# Minibinder design against an HTH arsR-type domain-containing protein

The target is an HTH arsR-type domain-containing protein from Actinomycetes.

Target sequence: MDMGDTRSTLHGMRALAHPLRMRILSLVTDRAMSAAEVARELGDSQPNISYHLRKLADAGLVEIVEEVPIRGGIAKRYRHIPPAVAAPREPGDSDQLLAEALAAGLGVRTARRKQGTSAETVTDAELWVDPQVWQDMVAHARELSLRLRDAAQPPMTPGTVRVSTTISMFEMDRC

Starting binder: MTDEEVLKELKEIHEIFQKNKPQSLEEARKRNTPESKRLVQFYLETRLFMEFLIDYFEQKIKQRQ

Predicted complex (target, then binder):
């Protein structure tokens, strides 16, 4: 992991680690809003909302998408712009470090694979599929991950089994 | 930043995520628009990536000892 990439990642993560900022993001996801509009919706002061919008903008999580004339000036309207990736990257090296880390974790956990169980699956495929089929499959994998995490119980809970799951699904360059 | 400093910061951020159960995220999930789905997805991917990085740095530090 590139240390510069790590700092940018931590900055974005910390920007999300604030309940009010998450409420603001949720409101400005479906439509653009000004600080005044958000403040009214949340019952908060406009200066406080403006401060948090600036923090979100600094982290690349919102941007000004229109400016609207009002009495006394211009109202900036913000909207959440989800990053295409979790963090800014140097070309090539963030992907390679992620792949290496996933492989290392899988290797360690595979050494602890329980023998003789029937509730396992392995897939390893390079495929050509319609984009809509692909989007649907990625959505299903994300839902699977959420359901499994929500069902997780504390380690060593009686009646549970210890499982390992690694899912990495991505579109490849055509050539 | 050292690996230990990164791990410490990741754990601090992760604790805030765990402590703050974002009901706004659950509301976004229920709205089920393309944009609200992307917000939910982004939050989940960020949390998963954070947990992955915590494991990664813990192993890296341990192997150095």
């Amino acid at each position: 992991m590139d240390m510069g990439d790590t700092r940018s990642t931590l900055h974005g993560m910390r920007a999300l680690a604030h309940p009010l900022r998450m409420r603001i993001l949720s409101l400005v996801t479906d439509r653009a809003m000004s600080a005044a509009e958000v403040a009214r919706e949340l019952g908060d002061s406009q200066p406080n909302i403006s401060y948090h919008l600036r923090k979100l903008a600094d982290a690349g999580l919102v941007e000004i998408v229109e400016e609207v004339p009002i009495r006394g000036g211009i109202a900036k309207r913000y909207r959440h712009i989800p990053p295409a990736v979790a963090a800014p990257r140097e070309p090539g090296d963030s992907d390679q470090l992620l792949a290496e880390a996933l492989a290392a974790g899988l290797g360690v956990r595979t050494a602890r694979r329980k023998q003789g169980t029937s509730a396992e699956t392995v897939t390893d495929a390079e495929l050509w599929v319609d984009p809509q089929v692909w989007q649907d499959m990625v959505a299903h994998a994300r839902e699977l991950s959420l359901r499994l995490r929500d069902a997780a119980q504390p380690p060593m809970t009686p009646g549970t089994v210890r499982v390992s799951t690694t899912i990495s699904m991505f579109e490849m360059d055509r050539c | 930043m050292t690996d230990e400093e990164v791990l410490k910061e990741l754990k601090e951020i992760h604790e805030i995520f765990q402590k703050n159960k974002p009901q706004s995220l659950e509301e976004a999930r229920k709205r089920n628009t393309p944009e609200s789905k992307r917000l939910v997805q982004f939050y989940l991917e960020t949390r998963l990536f954070m947990e992955f990085l915590i494991d990664y740095f813990e192993q890296k530090i341990k192997q150095r000892q």

All structures and binding outcomes here are computed predictions, and none has been checked by experiment.

## Candidate 1

With Lys21 to Met and Phe52 to Thr, the binder is predicted to bind more tightly. Met21, in the binder's first helix, grazes target Met22, which the lysine did not steadily reach. In the second helix, Phe52 lay against target Leu98, Ala101 and Leu102, while the smaller threonine keeps only Ala101. The contacts do not readily explain the gain, and neither substitution can be credited alone. Both carry into the new running best.

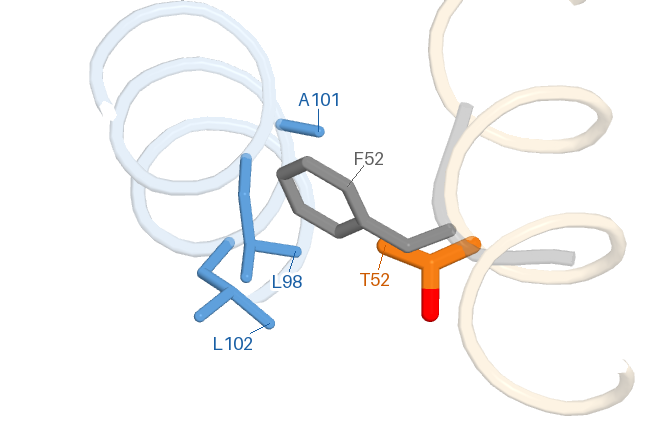
Phe52 to Thr beside target Leu98, Ala101 and Leu102, with the old side chain gray, the new one orange and target residues blue. Here and below, any dashes link polar atoms that lie close in one sampled model; the discussion ignores those that don't recur across predictions.

## Candidate 2

The variant with Ile16 to Gln and Phe17 to Tyr roughly matches the running best in predicted binding. Gln16 rests on target Ala17 as the isoleucine did. Tyr17 keeps the phenylalanine's contacts with target Leu16 and Met22 and adds Ala17, so this patch seems to accept either aromatic ring. New hydrogen bonds to the target backbone may be offset by a lost salt bridge between binder Glu35 and target Arg79. Neither substitution is kept.

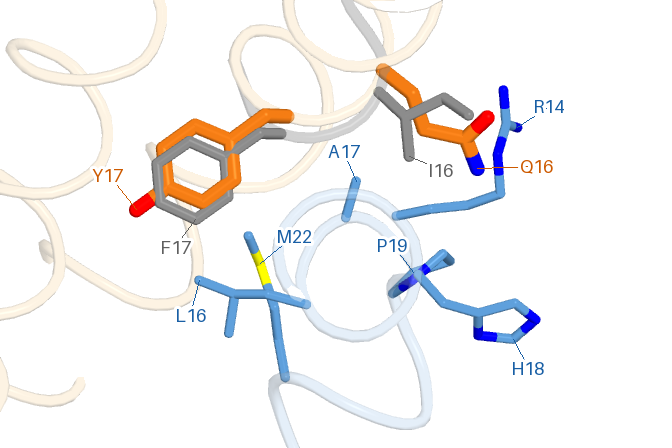
Ile16 to Gln and Phe17 to Tyr near target Leu16, Ala17 and Met22.

## Candidate 3

If the binder takes on Leu48 to Gly and Phe49 to Tyr, its engagement with the target is expected to stay about the same. Leu48 only brushed target Arg149, so glycine gives up little. Tyr49 still covers target Thr9, Met13 and Leu98, losing Ser94, which suggests room for its added hydroxyl. The running best stands.

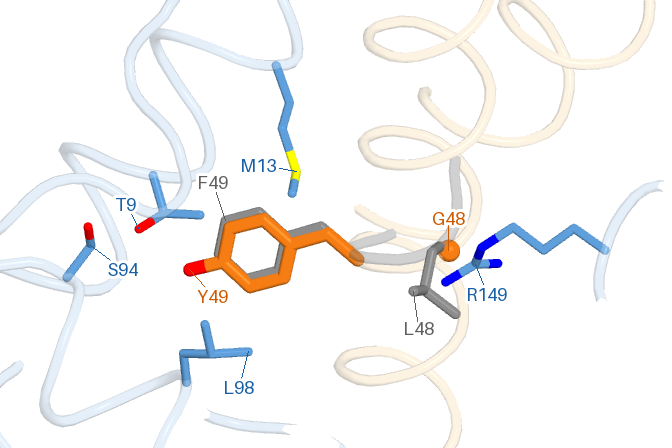
Leu48 to Gly and Phe49 to Tyr with target Thr9, Met13, Ser94, Leu98 and Arg149.

## Candidate 4

The computed binding call for Met1 to Tyr and Phe49 to Glu is essentially no change. At the binder's N-terminus, Tyr1 stays on target Leu10 and trades Arg7 for Met3. Glu49 keeps target Leu98 but lets go of Thr9, Met13 and Ser94. The ring at binder position 49 may therefore matter less than its contacts suggest, unless Tyr1 compensates. The pair is not adopted.

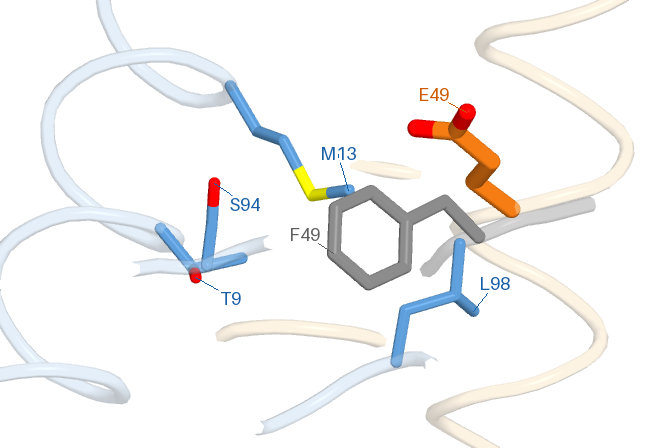
Phe49 to Glu near target Thr9, Met13, Ser94 and Leu98.

## Candidate 5

Together, Leu10 to Tyr and Tyr56 to Asn greatly weaken predicted affinity. Binder Leu10 met target Leu10, and the tyrosine extends to Thr9 and Met13 as well. Binder Tyr56 spread across target Met1, Glu100, Ala101 and Ala104, whereas the short, polar asparagine reaches only Ala101. Losing that broad ring surface is a plausible cause, though crowding by Tyr10 could contribute. Both are discarded.

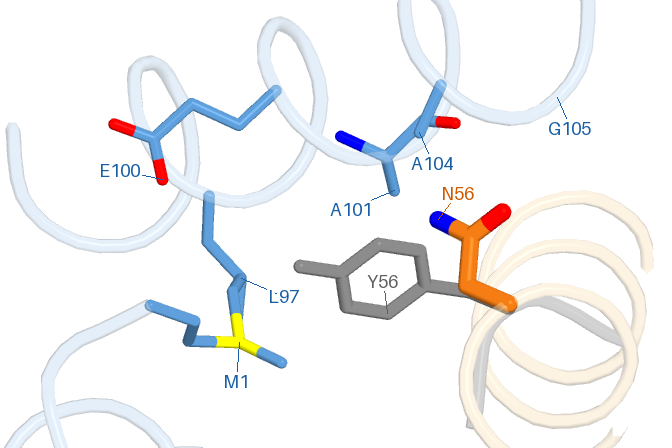
Tyr56 to Asn with target Met1, Glu100, Ala101 and Ala104.

## Candidate 6

For Val6 to Asn and Leu44 to Phe, the predicted verdict is neutral. Asn6 sits against target Thr6 and Leu10 just as the valine did, so this spot appears to tolerate a small polar group. Phe44 turns a glancing contact with target Leu146 into fuller contact with Leu146 and Arg149, without a net benefit. The running best is unchanged.

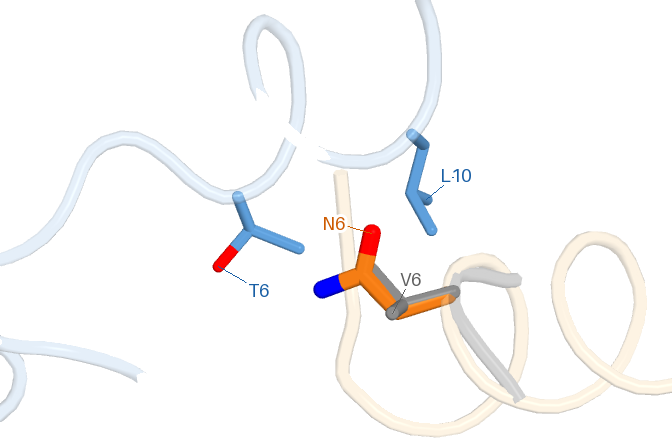
Val6 to Asn beside target Thr6 and Leu10.

## Candidate 7

Once Leu39 to Phe and Tyr43 to Leu are in place, the modelled binder holds the target more tightly. Phe39 keeps target Leu25 and Ser26 and exchanges Thr29 for His80. One helical turn along, Tyr43 lay on target Leu16, Met22 and Leu25, while leucine only skims Leu16. Moving the aromatic bulk may let the second helix sit better on this largely nonpolar patch, but the substitutions are not tested separately. Both enter the running best.

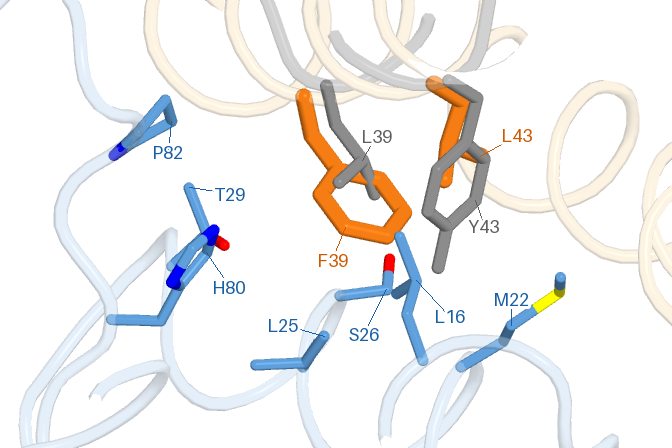
Leu39 to Phe and Tyr43 to Leu among target Leu16, Met22, Leu25, Ser26, Thr29 and His80.

## Candidate 8

The variant with Glu9 to Leu and Ser36 to Ala underperforms the running best in predicted binding. Binder Glu9 formed a salt bridge with target Arg14. Leucine still touches that arginine and target Leu10 but cannot pair with the charge, and binder Glu12 loses its own bridge to Arg14. Binder position 36 remains at the fringe of target Asp30, so the lost charge pairing is the likelier cause. Neither is kept.

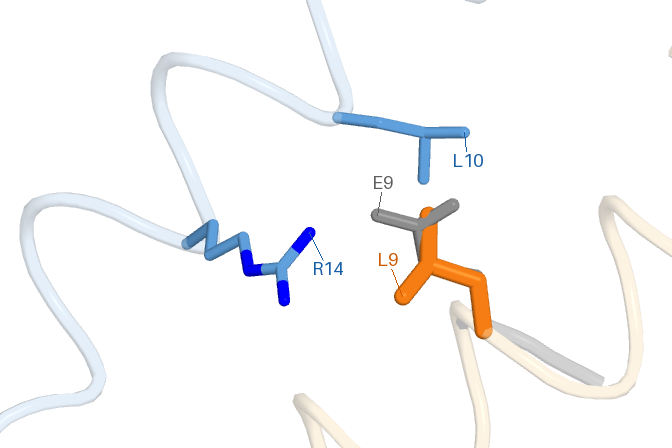
Glu9 to Leu next to target Leu10 and Arg14.

## Candidate 9

If the binder takes on Leu10 to Met and Phe17 to Met, its engagement with the target is predicted to be impaired. Met10 preserves the contact with target Leu10. Met17 holds target Ala17 and Met22 but no longer reaches Leu16. A flexible chain may fill this patch less well than a flat ring, consistent with the tolerance of tyrosine in candidate 2, though Met10 may share the blame. The running best stays.

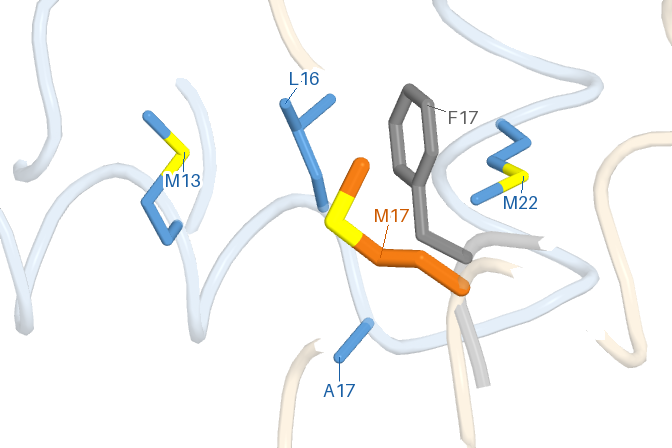
Phe17 to Met with target Met13, Leu16, Ala17 and Met22.

## Candidate 10

The computed call for Glu9 to Arg, Asn20 to Met, Arg31 to Asn and Leu53 to Met is a large loss. The binder cannot be placed reliably, so only the old contacts offer clues. Binder Glu9 paired with target Arg14, which an arginine would be expected to repel. Binder Arg31 hydrogen-bonded to target Ser26 and formed a salt bridge with Asp30. Binder Asn20 lay against target Pro19 and Met22, and binder Leu53 against target Leu97. Disrupting both charge pairs could explain the result, and the whole set is dropped.

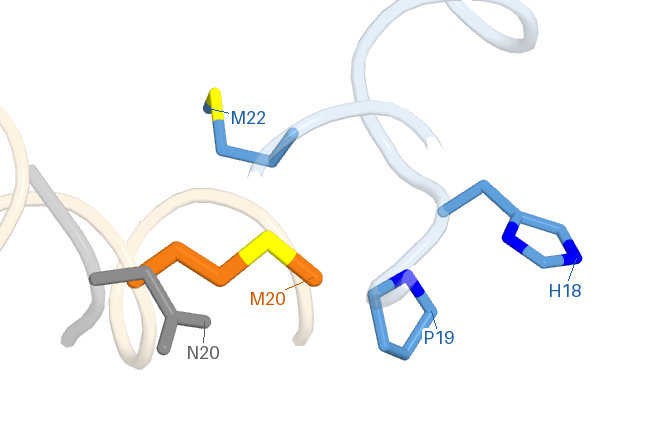
Asn20 to Met near target His18, Pro19 and Met22.

## Candidate 11

In combination, Val6 to Met, Arg31 to His, Leu43 to Thr and Gln63 to Arg sharply weaken predicted affinity. His31 still touches target Asp30 but loses the salt bridge and the hydrogen bonds to Ser26, probably because it lacks arginine's reach and dependable charge. Thr43 gives up a faint contact with target Leu16, Met6 adds target Leu10, and Arg63 stays marginal to target Val108. His31 is the leading suspect, though it is not isolated. None is kept.

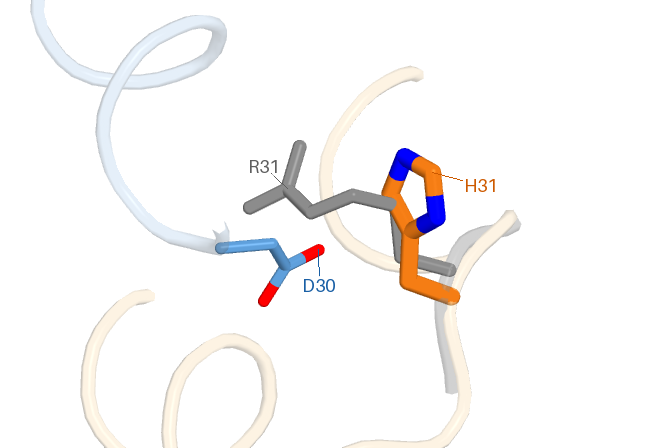
Arg31 to His beside target Asp30, with the old binder laid onto the new pose.

## Candidate 12

For Glu9 to Leu and Phe39 to Met, the predicted verdict is a large loss. As in candidate 8, binder positions 9 and 12 lose their salt bridges to target Arg14. Met39 keeps target Leu25 but drops Ser26 and His80, which the ring reached. The decline is steeper than when Leu9 came with Ala36, suggesting that Phe39 contributes in its own right. The running best holds.

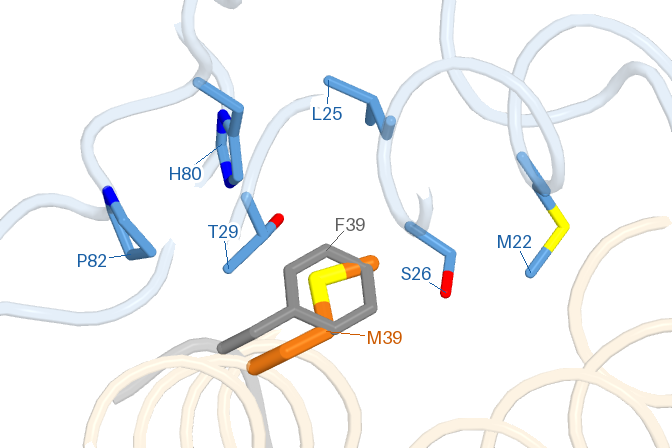
Phe39 to Met with target Leu25, Ser26 and His80.

## Candidate 13

With Glu9 to Asp, Met21 to Arg, Arg47 to Gln and Phe49 to Lys, the binder is predicted to bind far more loosely. Asp9 keeps the negative charge but loses the bridge to target Arg14, probably because it is too short, and binder Glu12 loses its bridge too. Lys49 retains only target Leu98, as glutamate did without net harm in candidate 4, so that lost contact alone is an unconvincing explanation. Gln47 removes a positive charge near target Arg149, and Arg21 remains peripheral to target Met22. The set is rejected.

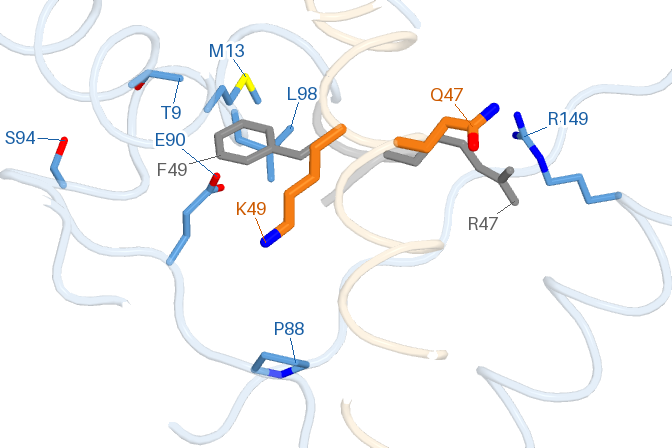
Arg47 to Gln and Phe49 to Lys with target Thr9, Met13, Ser94, Leu98 and Arg149.

## Candidate 14

The variant with Val6 to Ile, Arg31 to Glu, Gln41 to Phe and Met50 to Leu falls below the running best in predicted binding. Glu31 loses the arginine's hold on target Ser26 and Asp30, as expected for an acid near another acid. Binder Arg38 now bridges to Asp30, perhaps softening the loss. Ile6 adds target Leu10, while Phe41 and Leu50 keep their respective target partners, Arg142 and Met13. The charge reversal seems the likeliest cause, and nothing is carried forward.

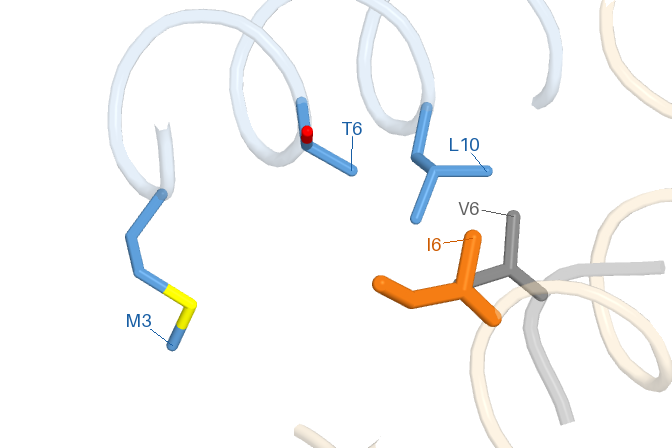
Val6 to Ile near target Met3, Thr6 and Leu10.

## Candidate 15

If the binder takes on Thr52 to Tyr and Leu53 to Val, its engagement with the target is expected to suffer. In the running best, Thr52 now meets target Leu98, Ala101 and Leu102, and the larger tyrosine misses Leu98. Val53 stays on target Leu97. Taken with candidate 1, this hints that an aromatic ring is too bulky at binder position 52, although the shorter Val53 may also cost something. Both are set aside.

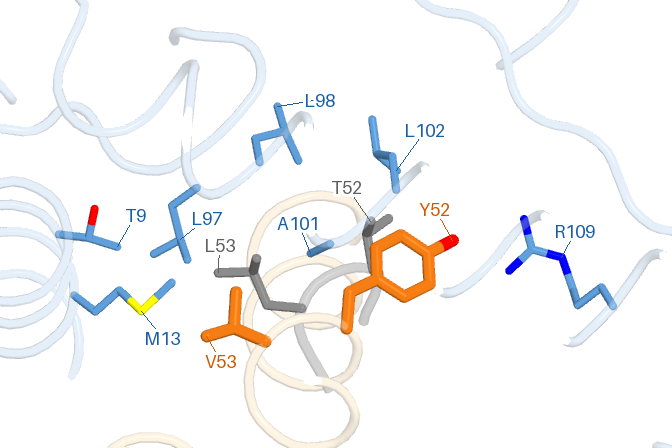
Thr52 to Tyr and Leu53 to Val with target Leu97, Leu98, Ala101 and Leu102.

## Candidate 16

The computed call for Ile16 to Glu, Glu35 to Gln, Phe42 to Tyr and Leu48 to Gly is a gain. Tyr42 keeps target Leu16, His80 and Pro83 and extends along the target loop to Pro82 and Ala86. Gln35 stays against target Thr29 and Asp30 without placing a negative charge beside the aspartate. Glu16 still meets target Ala17, and Gly48 is barely involved. Wider loop contact and reduced repulsion plausibly outweigh a lost salt bridge between binder Glu45 and target Arg142, but individual credit is uncertain. All four join the running best.

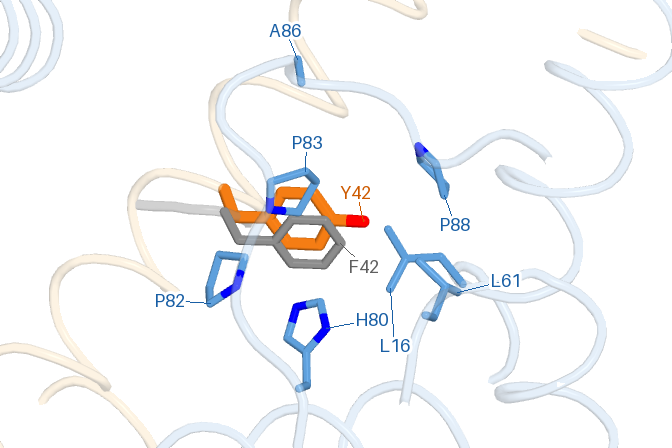
Phe42 to Tyr with target Leu16, His80, Pro82, Pro83 and Ala86.

## Candidate 17

Together, Glu15 to Ala and Leu25 to Val leave predicted affinity about where it is. Neither of these first-helix binder positions touches the target consistently, before or after, which probably explains the lack of effect. They are not adopted.

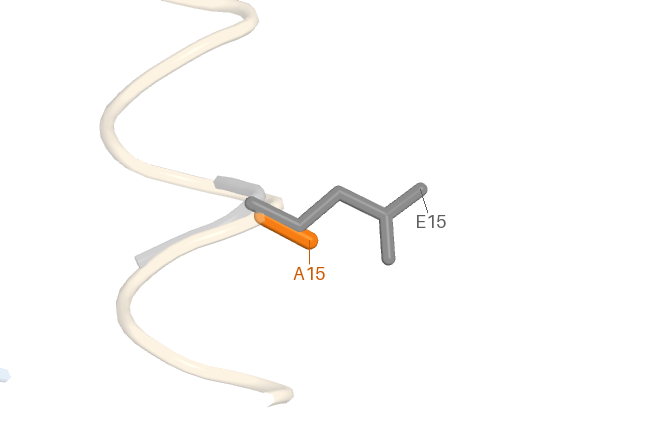
Glu15 to Ala, with no target residue close enough to be drawn.

## Final design

The overall best is candidate 16, which has a confidently modelled interface and far better predicted binding than the starting binder. It carries Ile16 to Glu, Lys21 to Met, Glu35 to Gln, Leu39 to Phe, Phe42 to Tyr, Tyr43 to Leu, Leu48 to Gly and Phe52 to Thr.

Final binder: MTDEEVLKELKEIHEEFQKNMPQSLEEARKRNTPQSKRFVQYLLETRGFMETLIDYFEQKIKQRQ

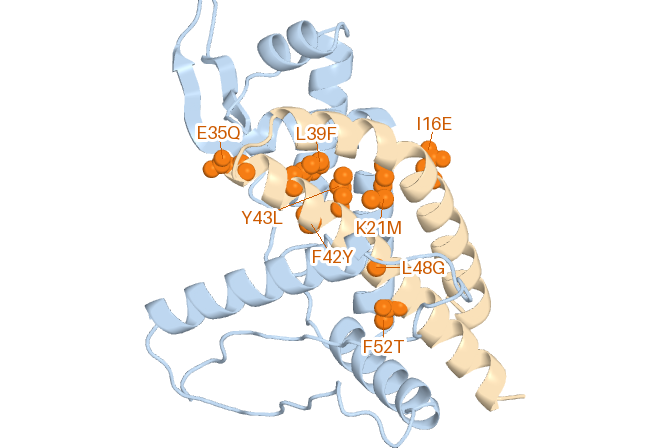
The whole final complex, with the target pale blue, the binder pale orange and side chains that differ from the start as orange spheres.

## What this target wants from a binder

The predictions favor two charged anchors on the binder: Glu9 for target Arg14, and Arg31 for target Ser26 and Asp30. Every candidate that replaces either is predicted to bind less well, even with aspartate at position 9. Because substitutions come in groups, these and the following preferences are inferences.

Aromatic rings are favored at binder position 17 against target Leu16, Ala17 and Met22, at 39 against Leu25 and Ser26, at 42 along the His80 to Ala86 loop, and at 56 over Glu100, Ala101 and Ala104. The best-predicted designs pair these with leucine at binder position 43 and a small threonine at 52, and they retain Leu10 and Leu53. Neutral glutamine at binder position 35 appears to suit the neighboring target Asp30. Binder positions 15, 16, 25 and 48 look permissive, and 49 accepts tyrosine or glutamate.

The models argue against shortening, neutralizing or reversing the anchors, replacing the rings at 17, 39 or 56 with flexible or small side chains, and putting aromatic bulk at 52.